# A minibinder against the Impact N-terminal domain-containing protein

Target, from Euteleostomi: MLNFDLSEKKDEELPPVYHGNPITDRKSTFQAHLAPVVCLKQVKNILAELYKNKKIASATHNIYAYRIYCEDKQTFLQDCEDDGETAAGGRLLHLMQILNVHNVLVVVSRWYGGILLGPDRFKHINNCARNILVEQNYTNISQNSSKPLGKNKRMRKEKKKAEH

Starting binder: MSEEEIREKIIKEAIKEAKEAKRKVYEDGLKKLELTGEQKEAVFQNGVDYVKQIKYPPEKKKIFDEMMATMAALKQLIIRLYGLRAQ

Folding the sequences together gives this model.
């Protein structure tokens, strides 16, 4: 019995939620939020927790996507939400697929500033998401050097060692 | 896991249906608003935020208001359904 490694905590414990640096363009503000998740229960608990924050709840759009790898079924549980920003959820999910990240929920909040951004809004959504995924070590793309992407070594370690 | 699996399946389908309904309300509303070609292009480039900026005559304003209210209600329903899955 490993007494200092894990506590026998129930699924009631909320995973940590990380908040990225906001990006502001033409008075619109975009901010990503990220949480590790290994089941749908955690996804809905995180979303409920985020919506308790009045600033996040009042965002013009709260776009999200998640990807959870189910090892026992060798499949992904994945879904996305546009929250009024048509196609944004699918684009965010696609970014996560390209980056080969999983066991993570990403939410991007946008507060509309009154100036239309056109296609640039998708660029900001993706940049916010990419930034927080890199900051929280979900990608294997090193910013210090270019090298072939082998496996998601950082994420694989985090998945095996840090997750409960 | 019969009962829990059935509950999760029902909630998952309800979420899927609510999301589809929200998309349909938006798409049907856009058709009823009878936007000009220039407005349609602006909707394509800017999304719903442009739709909210249009100044509508009274008959179209009613369509827009009902469209927005229904989409907001469906958003709240989806959030509540996610809360139910926490059990």
């Amino acid at each position: 019995m490993l007494n200092f490694d894990l506590s026998e905590k129930k699924d009631e414990e909320l995973p940590p939620v990380y908040h990225g640096n906001p990006i502001t363009d033409r008075k619109s503000t975009f901010q990503a939020h990220l949480a590790p998740v290994v089941c749908l229960k955690q996804v809905k608990n995180i979303l409920a927790e985020l919506y308790k924050n009045k600033k996040i709840a009042s965002a013009t759009h709260n776009i999200y996507a998640y990807r959870i790898y189910c090892e026992d079924k060798q499949t992904f549980l994945q879904d996305c939400e546009d929250d009024g920003e048509t196609a944004a959820g699918g684009r965010l999910l696609h970014l996560m697929q390209i980056l080969n990240v999983h066991n993570v929920l990403v939410v991007v909040s946008r507060w509309y500033g009154g100036i239309l951004l056109g296609p640039d809004r998708f660029k900001h959504i993706n940049n916010c998401a990419r930034n927080i995924l890199v900051e929280q070590n979900y990608t294997n793309i090193s910013q210090n050097s270019s090298k072939p992407l082998g496996k998601n070594k950082r994420m694989r370690k985090e998945k095996k060692k840090a997750e409960h | 896991m019969s009962e829990e699996e059935i509950r999760e399946k029902i909630i998952k389908e309800a979420i899927k249906e609510a999301k589809e309904a929200k998309r349909k309300v938006y798409e049907d509303g856009l058709k009823k608003l009878e936007l000009t070609g220039e407005q349609k292009e602006a909707v394509f480039q800017n999304g719903v935020d442009y739709v909210k900026q249009i100044k509508y005559p009274p008959e179209k304003k009613k369509i827009f208001d009902e469209m927005m209210a229904t989409m907001a209600a469906l958003k709240q329903l989806i959030i509540r359904l996610y809360g139910l899955r926490a059990q």

The site included a target loop bearing Leu116 and Gly118, an acidic stretch from Glu81 to Glu85, and a helical face running from Lys41 to Lys52. All structures and binding effects described here were computed, not measured.

## The Leu116 loop and the acidic stretch

Round 1 tried N46K. Binder Asn46 lay against target Leu116 and hydrogen-bonded to the Gly118 backbone. The variant was predicted to fall far short of its parent, the best design so far. It had no reliable pose, suggesting that the starting interface depended on those contacts.

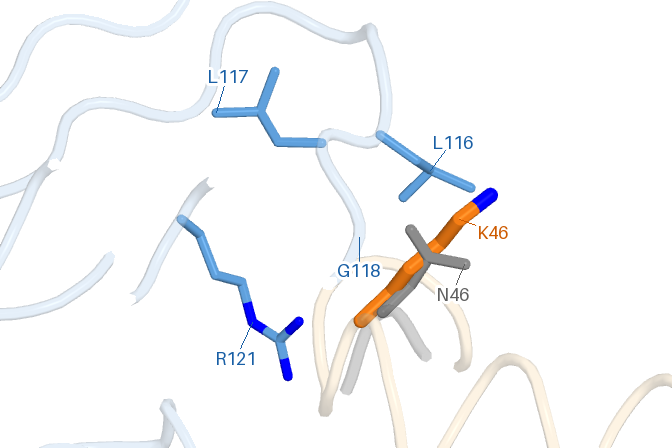
N46K on the parent's pose, with the old side chain gray, the new one orange, and target Leu116, Gly118 and Arg121 blue. Only one of the repeated predictions is pictured each time, with dashes for its possible hydrogen bonds; the text goes by what most predictions agree on, which may be fewer bonds.

Round 2 combined K22Y and F44Q. Binder Lys22 formed a salt bridge with target Asp83, while Phe44 grazed target Arg121. Predicted affinity went down, and the binder's placement became uncertain. Losing the bridge was a plausible cause, though neither substitution was isolated.

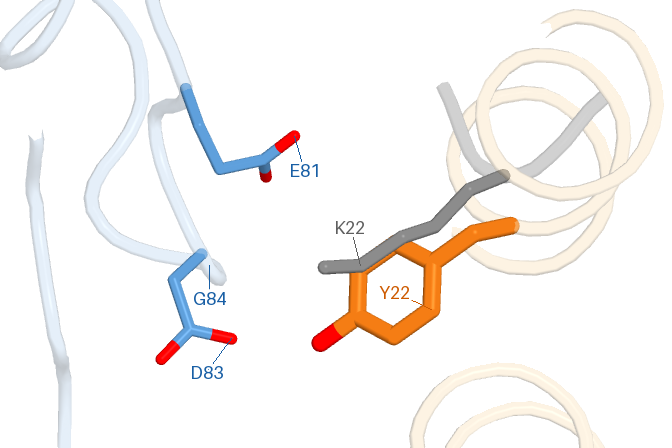
K22Y beside target Glu81, Asp83 and Gly84.

Round 3 introduced N46E, D49E and K75G. In the binder, Asn46 held the loop, Asp49 met target His61, Arg110 and Tyr112, and Lys75 paired with target Asp83. Incorporating all three sharply reduced computed affinity. No dependable complex emerged to show which mattered.

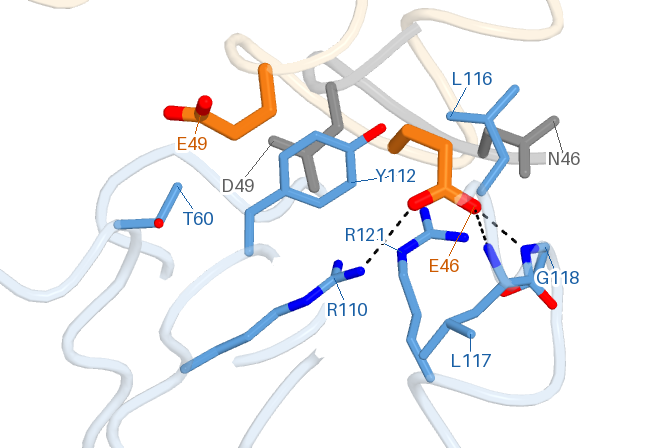
N46E and D49E near target Arg110, Tyr112, Leu116 and Gly118.

## The helical face and the loop

Round 4 made K12D in the binder's first helix, where Lys12 had no steady partner. Predicted affinity improved greatly over the parent. Asp12 formed a salt bridge with target Lys44, so attraction probably replaced repulsion between lysines. Although binder Tyr82 lost target Lys44 and Tyr64, and binder Asp49 its bond to target His61, K12D was carried forward.

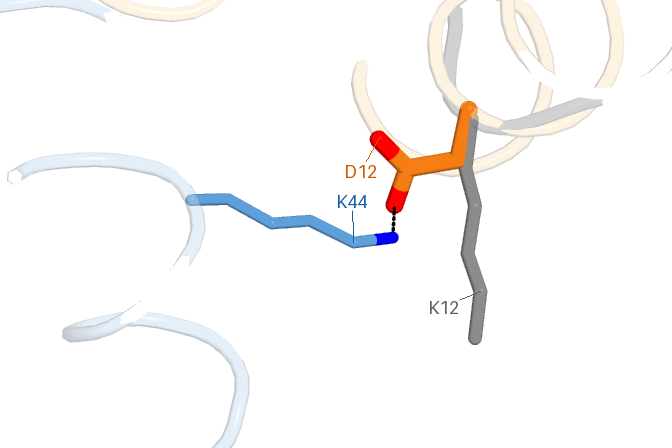
K12D beside target Lys44, with the old binder laid onto the new pose.

Round 5 paired N46M, at the loop contact, with Y82L. Binder Tyr82 rested on target Leu47, Ala48 and Tyr51. The variant was predicted to underperform the parent badly and could not be placed reliably. Loss of the amide, the broad aromatic ring or both may have been responsible.

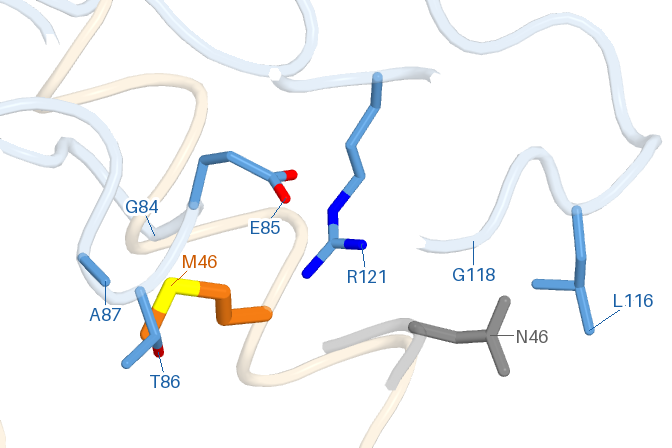
N46M on the parent's pose, near target Leu116, Gly118 and Arg121.

## Around target Gly118, Arg121 and Tyr112

Round 6 repeated N46K on the Asp12 parent, where binder Asn46 still met target Leu116 and Gly118. Predicted affinity stayed about the same, and the parent was kept. Lys46 only skimmed the loop, and binder Tyr50 and Gln53 lost contacts there. Perhaps the Asp12 bridge made these losses tolerable.

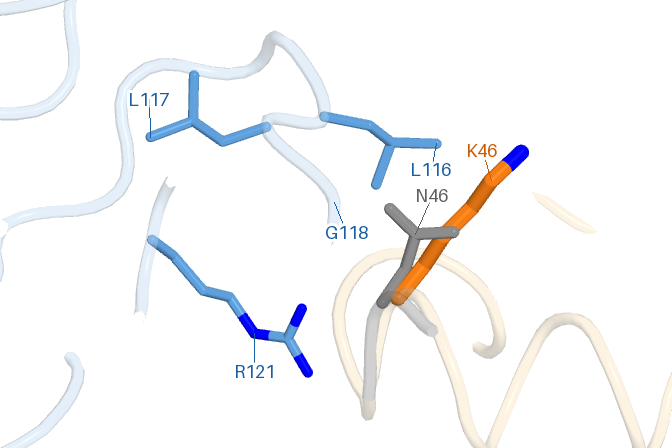
N46K beside target Leu116, Gly118 and Arg121.

Round 7 tested F44L, where the binder's ring only brushed target Arg121. Incorporating leucine hardly altered modelled affinity, and it was not kept. It touched Arg121 just as lightly, suggesting that the ring contributed little.

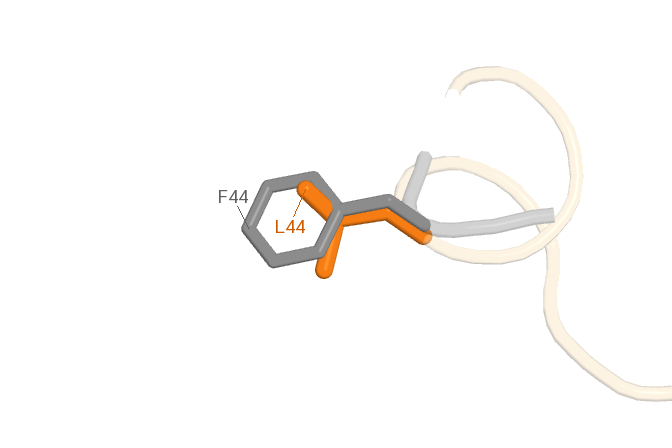
F44L, with no target residue near enough to draw.

Round 8 made D49P. Binder Asp49 paired with target Arg110 and lay against Tyr112, close to the like-charged Glu85. Predicted affinity was greatly diminished, with no trustworthy pose. Proline lacks both a polar side chain and a backbone NH, so it may have removed contacts and distorted the third helix.

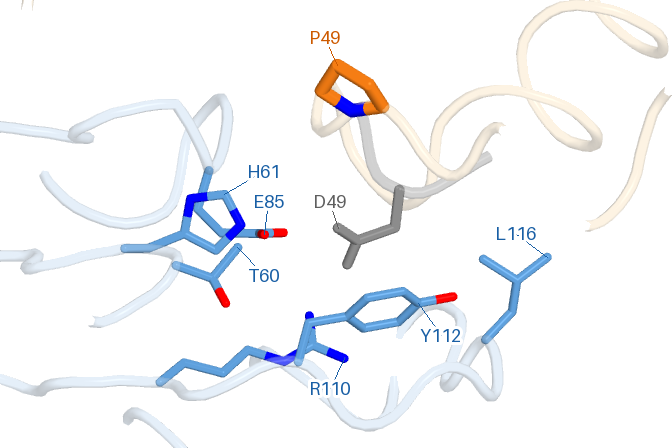
D49P on the parent's pose, near target His61, Glu85, Arg110 and Tyr112.

Round 9 combined N46L and G47Y. Binder Asn46 bonded to target Gly118, and the adjacent Gly47 grazed target Arg121. The variant was predicted to trail the parent by a wide margin, and its position was unresolved. Leucine's side chain cannot hydrogen-bond, and tyrosine may have strained the binder's turn, but their effects could not be separated.

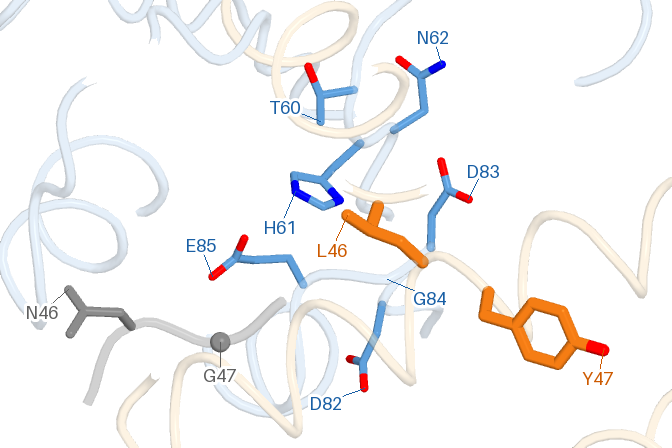
N46L and G47Y on the parent's pose, near target His61, Asp83, Gly84 and Glu85.

## Target Gly84 and Lys44

Round 10 introduced F44K and V48Q. Binder Phe44 lightly touched target Arg121, as Val48 did target His61 and Gly84. Predicted affinity went up, and both substitutions entered the parent. Binder Lys44 remained peripheral, while Gln48 settled against target Gly84 and Asp49 regained its bond to target His61. Glutamine's longer reach may have helped, although it was not tested alone.

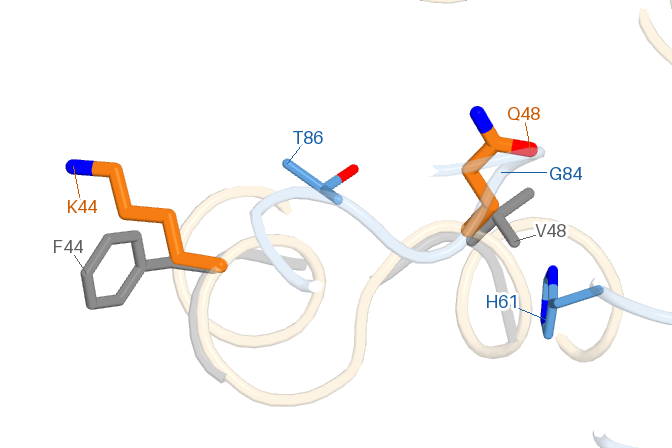
V48Q and F44K, with target His61, Gly84 and Thr86.

Round 11 tried D12I and K52G. Binder Asp12 lay against target Lys44, and binder Lys52 brushed target Thr60. Incorporating the pair greatly reduced predicted affinity. Neither new residue held a steady contact, and binder Glu8 and Arg85 lost their links to target Lys41 and Asn45, respectively. This fitted a preference for an acid at position 12, though glycine could also have loosened the third helix.

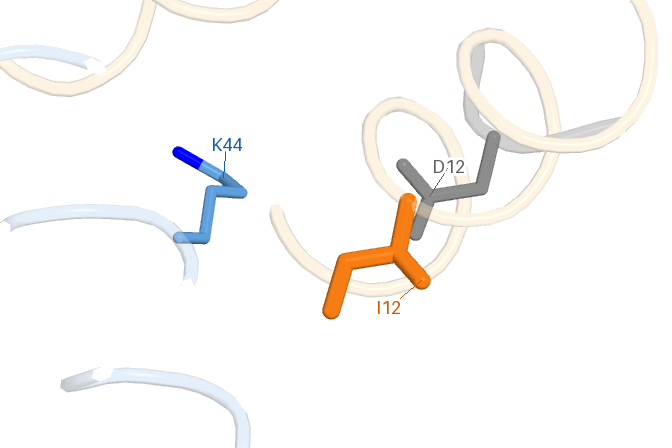
D12I beside target Lys44.

## The acidic stretch and its neighbours

Round 12 combined K19H, N46E and D49N. Binder Lys19 engaged target Tyr64 and Glu81, Asn46 held the loop, and Asp49 paired with target Arg110 near Glu85. Computed affinity improved over the parent, and all three were kept. Binder His19 lay against target Glu81 and Asp83, Glu46 preserved the loop contacts, and Arg23 gained a bridge to target Glu81. Binder Asn49 gave up the Arg110 bridge but kept target His61 and Tyr112. Relief of repulsion from Glu85 may have contributed.

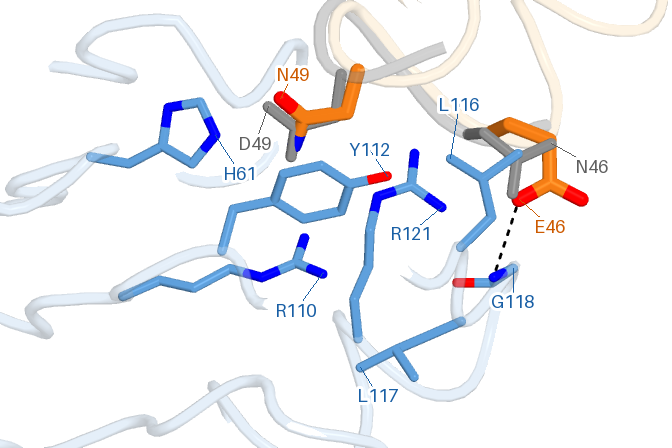
D49N and N46E near target His61, Arg110, Tyr112, Leu116 and Gly118.

Round 13 made K22H, replacing the binder lysine that bridged to target Asp83. The variant was predicted to bind far more weakly than the parent. His22 scarcely reached target Gly84, and binder Arg23, Gln48 and Lys75 also lost contacts. Shorter and mostly neutral, histidine probably could not sustain a charge pair that steadied this region.

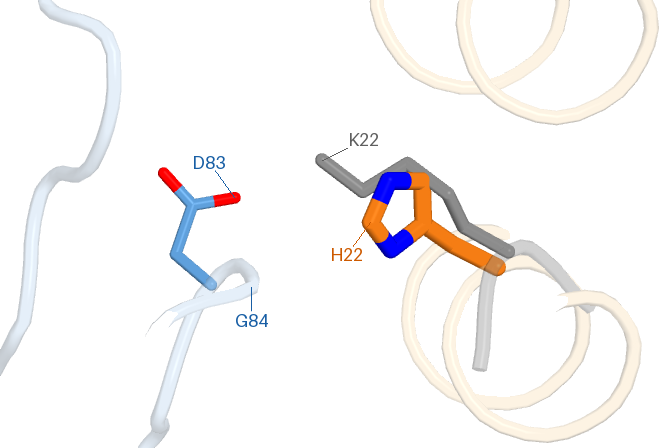
K22H beside target Asp83 and Gly84.

Round 14 tested Q45A and E46N. Binder Gln45 bonded through its backbone to target Arg121, and Glu46 met target Leu116 and Gly118. Predicted affinity stayed about level, so the parent stood. These contacts all survived, which probably explained the tie, and Asn46 added a backbone bond to target Arg121.

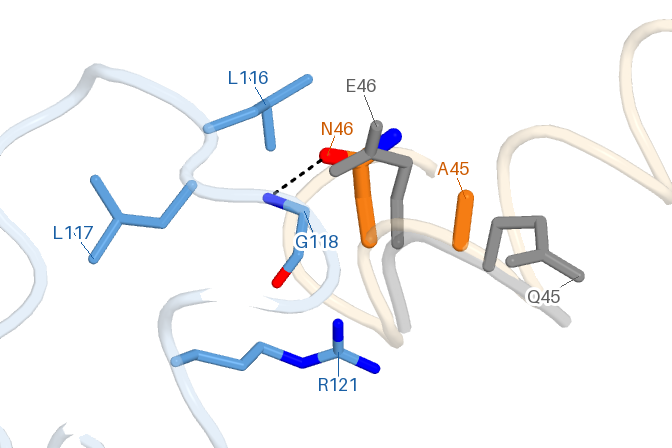
E46N and Q45A near target Leu116, Gly118 and Arg121.

Round 15 introduced H19I, N49D and R85S. In the binder, His19 touched target Glu81 and Asp83, Asn49 met target His61 and Tyr112, and Arg85 reached target Asn45 and Ala48. Incorporating the three reduced modelled affinity. Ile19 and Ser85 made only glancing contacts, while Asp49 recovered the bridge to target Arg110 but again sat near Glu85. Lost packing and renewed repulsion could each have played a part.

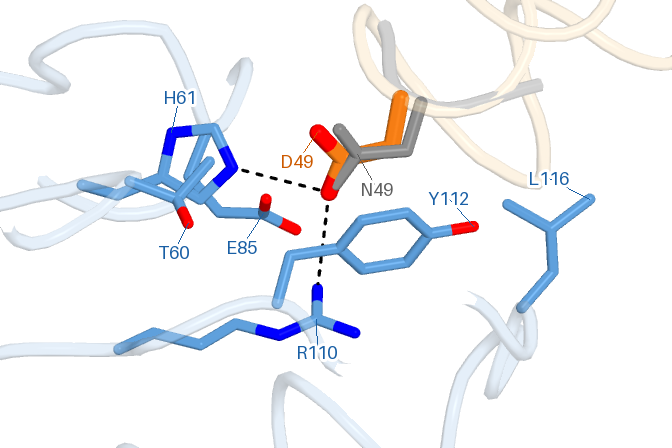
N49D among target His61, Glu85, Arg110 and Tyr112.

## The whole interface

The best design came from round 12. It carried K12D, K19H, F44K, N46E, V48Q and D49N, and was predicted to bind far better than the start.

Its sequence: MSEEEIREKIIDEAIKEAHEAKRKVYEDGLKKLELTGEQKEAVKQEGQNYVKQIKYPPEKKKIFDEMMATMAALKQLIIRLYGLRAQ

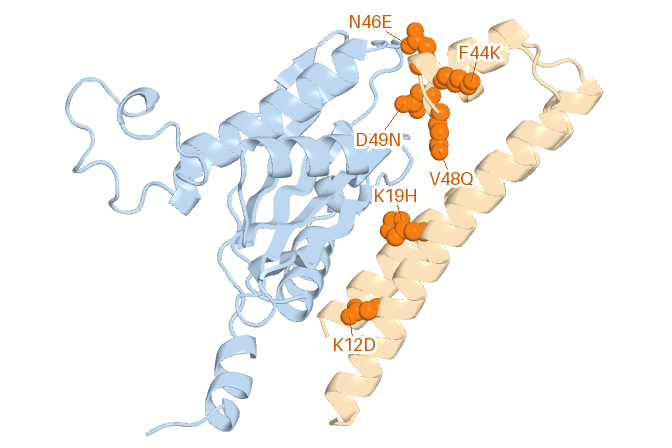
The final complex, with the target pale blue, the binder pale orange and side chains changed from the start as orange spheres.

The predictions most clearly favored complementary charges: aspartate at binder position 12 facing target Lys44, and lysine at 22 facing target Asp83. They also favored asparagine or glutamate at 46, bonded to the target's Gly118 backbone. Support for binder His19, Gln48, Asn49, Tyr82 and Arg85 was less direct, since it came from combined substitutions. In the final model, binder Tyr50 and Gln53 also covered target Leu116, while binder positions 44 and 45 appeared tolerant of change.

The predictions disfavored histidine at binder position 22 and proline at 49, along with the combinations that put hydrophobic residues at 12 or 46. Lysine at 46 was tolerated only after Asp12 was in place, so the predicted cost of a substitution depended on the rest of the interface.